Student: The target is a DUF4242 domain-containing protein from Actinomycetes, with this sequence: MNTPVLDKRNGSIIMKTFLIERQVPGASSLTHQELAEISQTSNAAVDSLGIPYTWITTYVAGDKLYCLHSTDDAESVREHARRGGFPANLVSEVVAEFGPQTAGEAR

The starting minibinder is: MTREEVIRAAEEHIRLFARTGSAMAAIMHRRAAAEIEEKGMSDEEAERYYRKFVRDNAEVSIDALYYLAEEIRKSPKPDLEDLRRIEELLRELQ

Co-folded model of the target and the binder:
Amino acid sequence: MNTPVLDKRNGSIIMKTFLIERQVPGASSLTHQELAEISQTSNAAVDSLGIPYTWITTYVAGDKLYCLHSTDDAESVREHARRGGFPANLVSEVVAEFGPQTAGEAR
Amino acid sequence: MTREEVIRAAEEHIRLFARTGSAMAAIMHRRAAAEIEEKGMSDEEAERYYRKFVRDNAEVSIDALYYLAEEIRKSPKPDLEDLRRIEELLRELQ
């Protein structure tokens, strides 16, 4: 998420949202305790980066994690993954979001 | 490698990753081992599966251990036993 502090730097940082697909065998069987441990690791990795970085949420489905992160570019996402020991099999910039309400915007 | 040898290798990696603070890597190796057992893989299937798993995830695991080692070295009071174990695991993975 963009923050007012970053907007004040006059060397503007454009915040983007990334969708990360991570192959994790047995992901749907992860216990709440295991998810908590993963969360602690991710938060520590975020804190270590020293740049604007937001872990928005993670969905667990099948044998995969689907994460939404906001930061300056995909390399920051890959560095987060390196520090946390997370697979980052596919990193894609989210460029659009639409849903049922978007239908009312058709002409 | 036999299926049993693959499982023992995974268990050793789980222990080392958990001790060195790479919880995600430990969890992933634990789940890979569970998959081998739950699917009833043959020796050949287990070895192929785990080797692919290790290959697909090695760079991220190695990078995380390297990063952790550097953070320990920068600490005012580095835990030298943790550093030594991380360096040992890195040698095994490379």

All structures and binding effects discussed here are predictions, not measurements.

The first variant is V60M. In the binder's third helix, V60 rests against target G85, F86 and P87. What does methionine do there?

Tutor: It is predicted to leave binding about the same. M60 keeps only the contact with target P87, so the longer chain seems to offer no advantage. V60 stays.

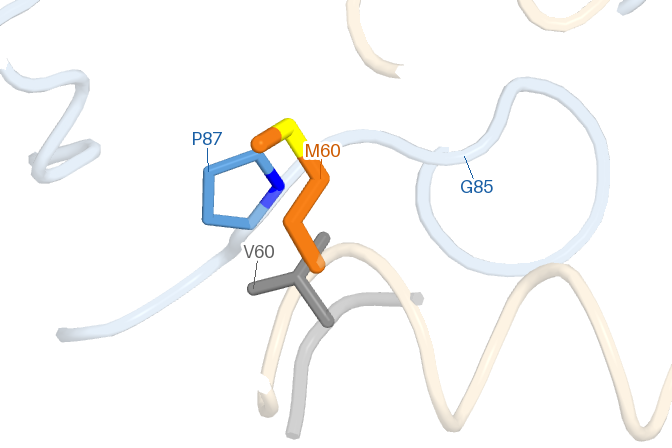
V60M near target G85 and P87, with the old binder laid onto the new pose, the old side chain gray, the new one orange and target residues blue. Throughout, dashed lines are the polar contacts of just the one model drawn; only those that persist from model to model count as bonds in the text.

Student: In the binder's second helix, R31 touches target S29, hydrogen-bonds to its backbone and forms a salt bridge with target E34. How does R31L fare?

Tutor: It is predicted to boost binding greatly, and becomes the running best. L31 lies against target G26 and L30, while binder M28 gains contact with target V24. This nonpolar packing probably outweighs the lost polar bonds, which must compete with water.

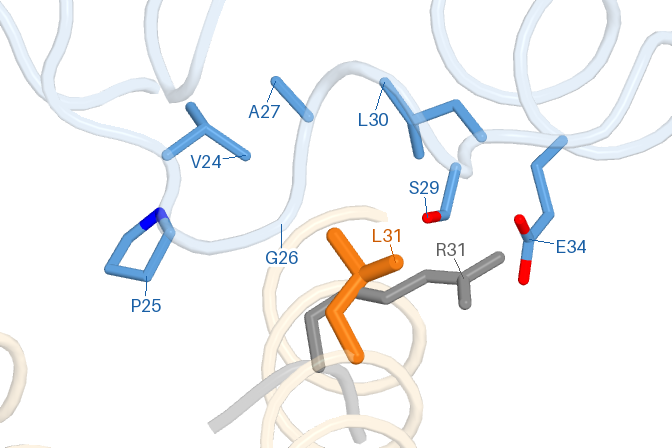
R31L with target V24, G26, S29, L30 and E34.

Student: Binder N57, in the third helix, only grazes target P87. What about N57S?

Tutor: The mutation is predicted to destabilize the complex severely, so N57 stays. Serine makes no lasting target contact, but losing so faint a touch hardly explains an effect this large.

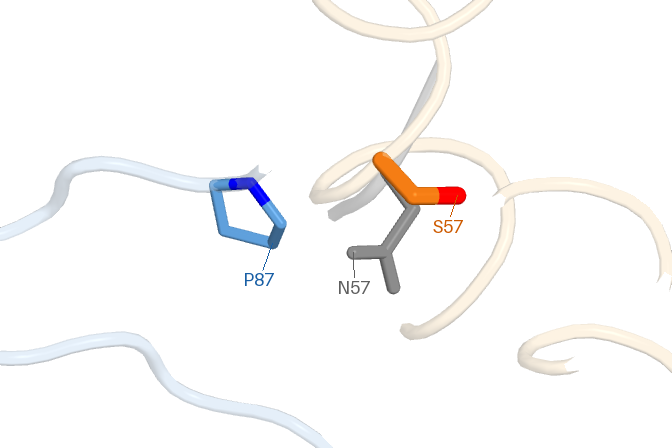
N57S beside target P87.

Student: M28 in the binder's second helix sits against target V24 and P87. What happens with M28I?

Tutor: It is predicted to diminish binding sharply, and M28 is kept. The variant cannot be placed on the target with confidence, so its contacts are unknown. The site may need methionine's slender, flexible shape.

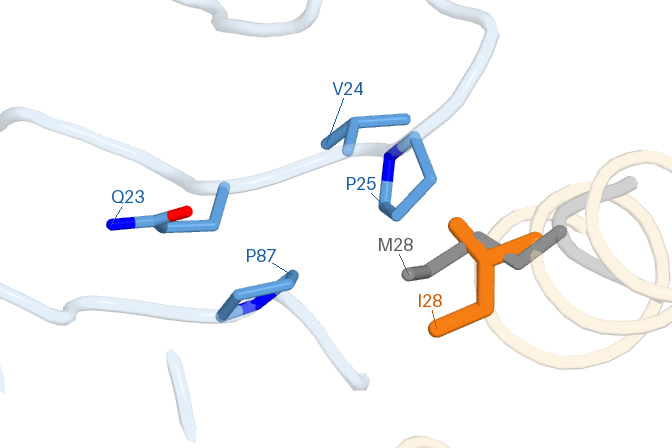
M28I with target Q23, V24, P25 and P87.

Student: Its neighbor I27 leans on target E34 and I38. And I27L?

Tutor: This is predicted to destabilize the complex greatly, so I27 remains. Leucine still touches both residues and adds target L30, so the contacts do not account for the loss.

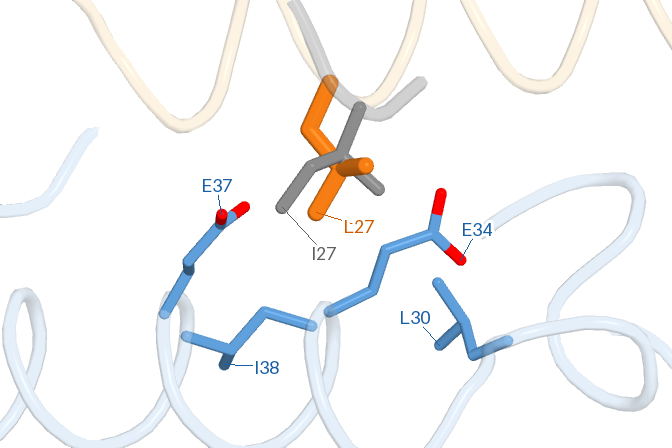
I27L with target L30, E34, E37 and I38.

Student: Binder L68, in the third helix, has no consistent contact with the target. What does L68Q do?

Tutor: It is predicted to stabilize the complex, and joins R31L in the running best. Q68 makes no consistent target contact either. A polar side chain might suit the binder's own surface here, but that is conjecture.

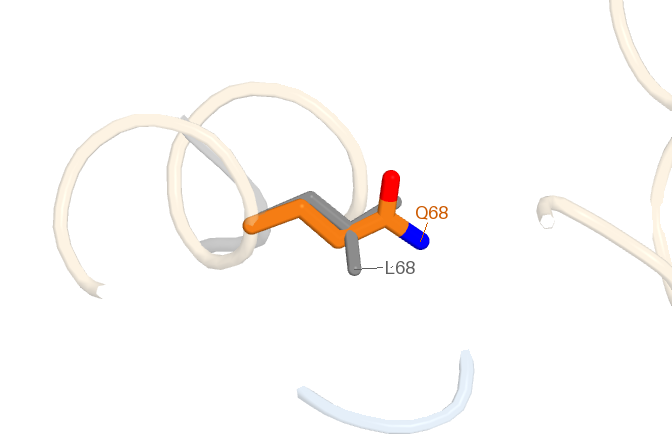
L68Q, with no target residue near enough to draw.

Student: In the same helix, D63 lies against target R82. How does D63E compare?

Tutor: Predicted binding is essentially unchanged, and D63 stays. E63 keeps the contact and adds a salt bridge to target R82, but binder Y67 loses its contact with that arginine. The two changes may cancel.

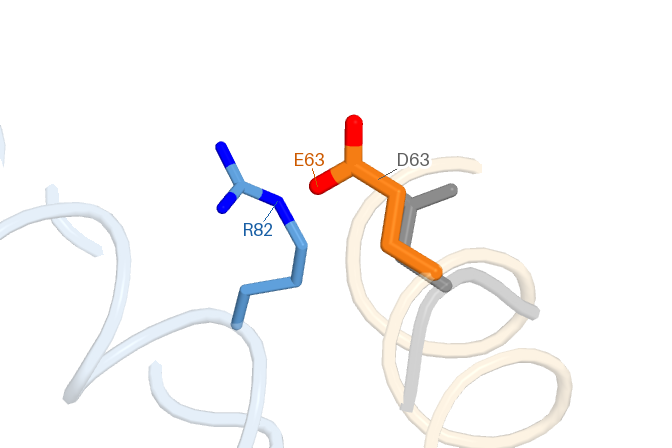
D63E beside target R82.

Student: Back at binder M28, which touches target V24 and P87, what comes of M28W?

Tutor: Tryptophan is predicted to diminish binding steeply, so methionine stays. W28 retains both contacts, but binder M24 loses target V24 and G85 and meets target T41 instead. The bulky ring probably disturbs the neighboring packing. Together with M28I, this suggests that shape matters here as well as hydrophobicity.

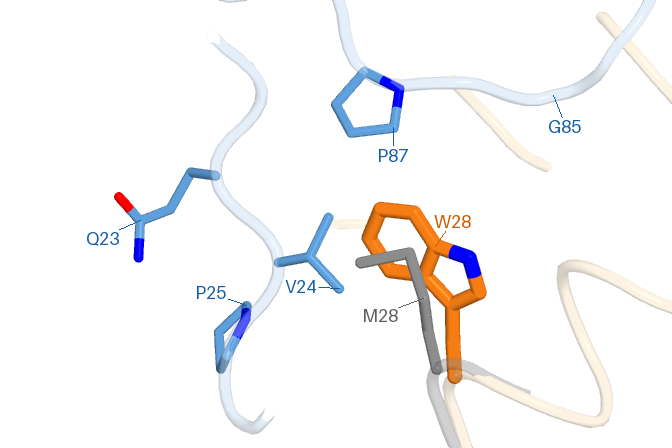
M28W with target Q23, V24, P25, G85 and P87.

Student: And D63W, replacing the binder aspartate that rests on target R82?

Tutor: That is predicted to destabilize the complex strongly, and is not kept. W63 still touches target R82, so the cause is unclear. Since glutamate is tolerated, the position may prefer an acidic or less bulky side chain.

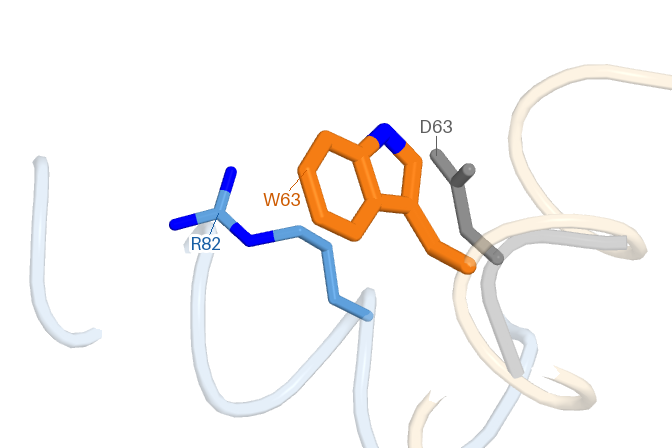
D63W beside target R82.

Student: Binder A64, also in the third helix, just brushes target R82 and G85. What about A64V?

Tutor: The complex is predicted to be about as stable as before, so A64 remains. Valine settles against target G85, while binder Y67 loses target R82, perhaps an even trade.

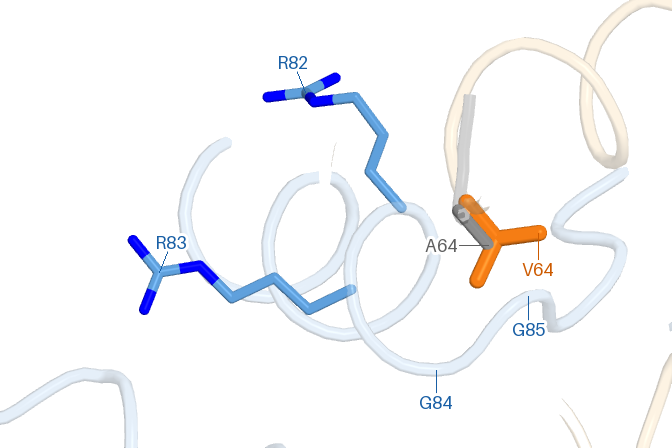
A64V with target R82, R83, G84 and G85.

Student: M24, in the binder's second helix, nestles among target V24, I38, G85 and F86. What does M24Q do?

Tutor: It is predicted to diminish binding greatly, and M24 stays. Q24 keeps only target F86, while binder Y67 loses target R82 and hydrogen-bonds to target S48. Glutamine is close to methionine in size, but its polar amide probably suits this greasy patch poorly.

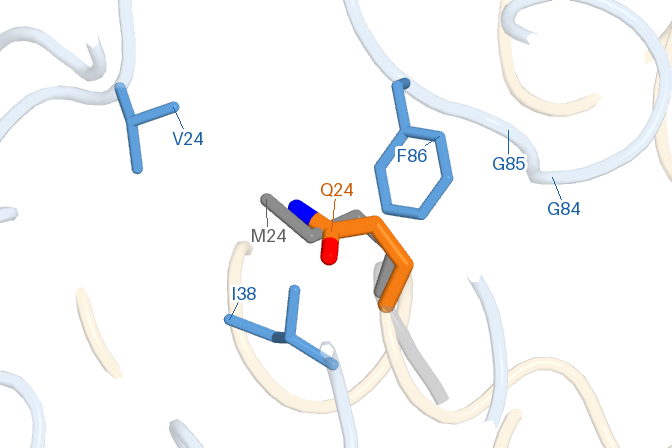
M24Q with target V24, I38, G85 and F86.

Student: On that helix, R30 touches target E34 and forms a salt bridge with it. How does R30E fare?

Tutor: The charge reversal is predicted to destabilize the complex, so R30 is retained. E30 puts a negative charge near target E34, likely replacing attraction with repulsion. Binder Y67 also loses its contact with target R82.

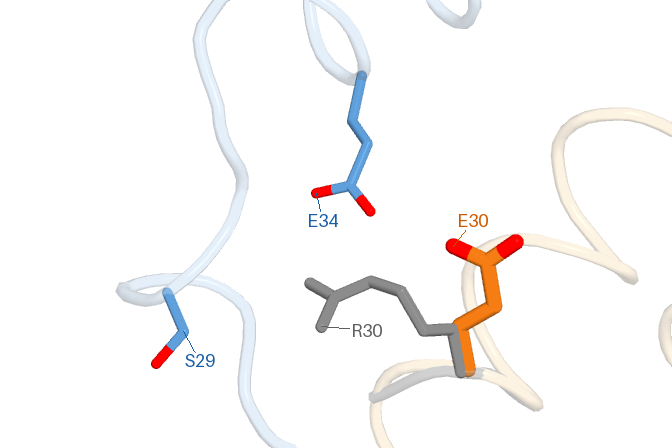
R30E with target S29 and E34.

Student: Binder A25, in the second helix too, makes no lasting target contact. What happens with A25L?

Tutor: Leucine is predicted to boost binding, and is carried into the running best. L25 reaches target G85, although binder M24 gives up that residue and binder R30 keeps only its salt bridge to target E34. Glycine has no side chain, so leucine may fill space over its backbone that alanine leaves open.

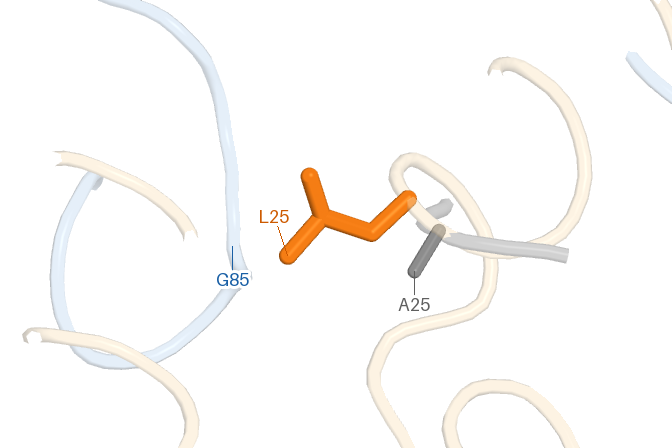
A25L beside target G85.

Student: With binder L25 now against target G85, what about L25I?

Tutor: Predicted binding holds steady, and L25 stays. Isoleucine also meets target G85, suggesting that either branched nonpolar side chain can cover this spot.

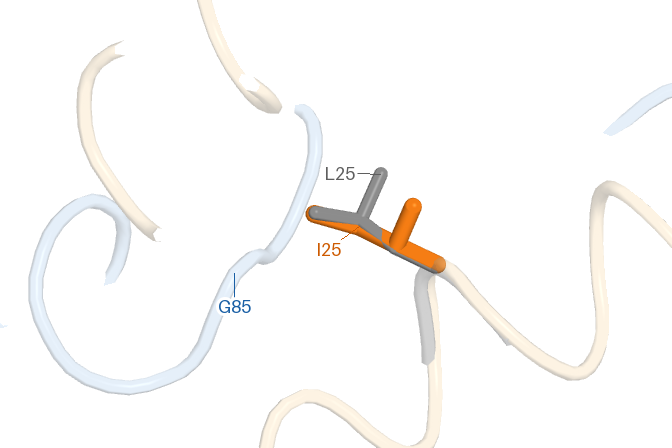
L25I beside target G85.

Student: Y67, in the binder's third helix, lies against target R82 and R83. What does Y67F change?

Tutor: It is predicted to have little effect on the stability of the complex, so Y67 remains. F67 keeps target R83 but not R82. The hydroxyl appears dispensable.

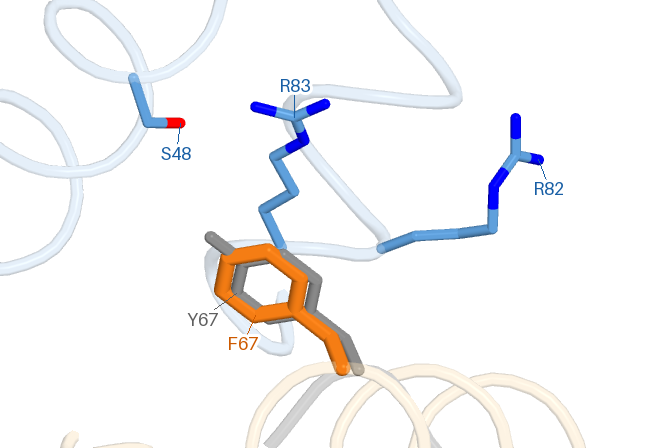
Y67F with target S48, R82 and R83.

Student: A23, in the binder's second helix, touches target E37. And A23Y?

Tutor: Binding is predicted to stay much the same, and A23 is kept. Tyrosine loses that contact and only skims target T41, so the ring probably finds little to grip.

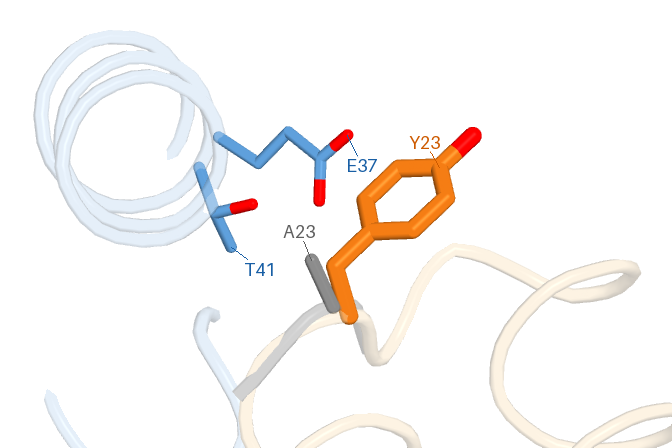
A23Y with target E37 and T41.

Student: What about I27K, where the binder's isoleucine rests on target E34 and I38?

Tutor: It is predicted neither to boost nor to diminish binding appreciably, so I27 stays. K27 lies along target L30, E34 and I38 and forms a salt bridge with target E37. Its flexible chain and charged tip may compensate for losing isoleucine in a way leucine cannot.

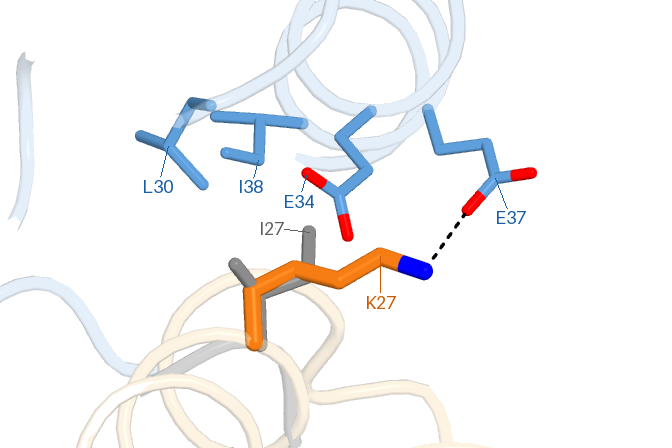
I27K with target L30, E34, E37 and I38.

Student: Which variant is best overall?

Tutor: The one combining A25L, R31L and L68Q. Together these mutations are predicted to boost binding greatly over the start, and the interface is modelled with confidence. Its sequence is: MTREEVIRAAEEHIRLFARTGSAMLAIMHRLAAAEIEEKGMSDEEAERYYRKFVRDNAEVSIDALYYQAEEIRKSPKPDLEDLRRIEELLRELQ

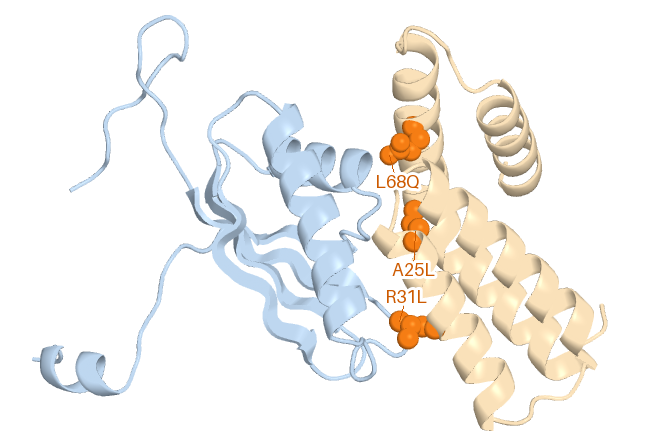
The whole final complex, with the target pale blue, the binder pale orange and side chains that differ from the start as orange spheres.

Student: So what does this target want from a binder?

Tutor: The predictions favor a nonpolar face on the binder's second helix. That means methionine at 24 against target V24, I38 and F86, methionine at 28 against target V24 and P87, leucine at 31 by target G26, and leucine or isoleucine at 25 over target G85. Binder position 27 takes isoleucine or lysine, and arginine at 30 complements target E34.

On the binder's third helix, they favor asparagine at 57, an acidic residue at 63 beside target R82, and glutamine at 68, though contacts explain neither 57 nor 68. Tyrosine or phenylalanine at 67 covers target R83, and binder E70 forms a salt bridge with target R82, although no variant tests it. Binder positions 23, 60 and 64 tolerate the larger residues tried, without gain.

The predictions argue against a polar amide at binder position 24, isoleucine or tryptophan at 28, leucine at 27, negative charge at 30, serine at 57 and tryptophan at 63. Even a swap between similar hydrophobic residues can cost much of the predicted binding.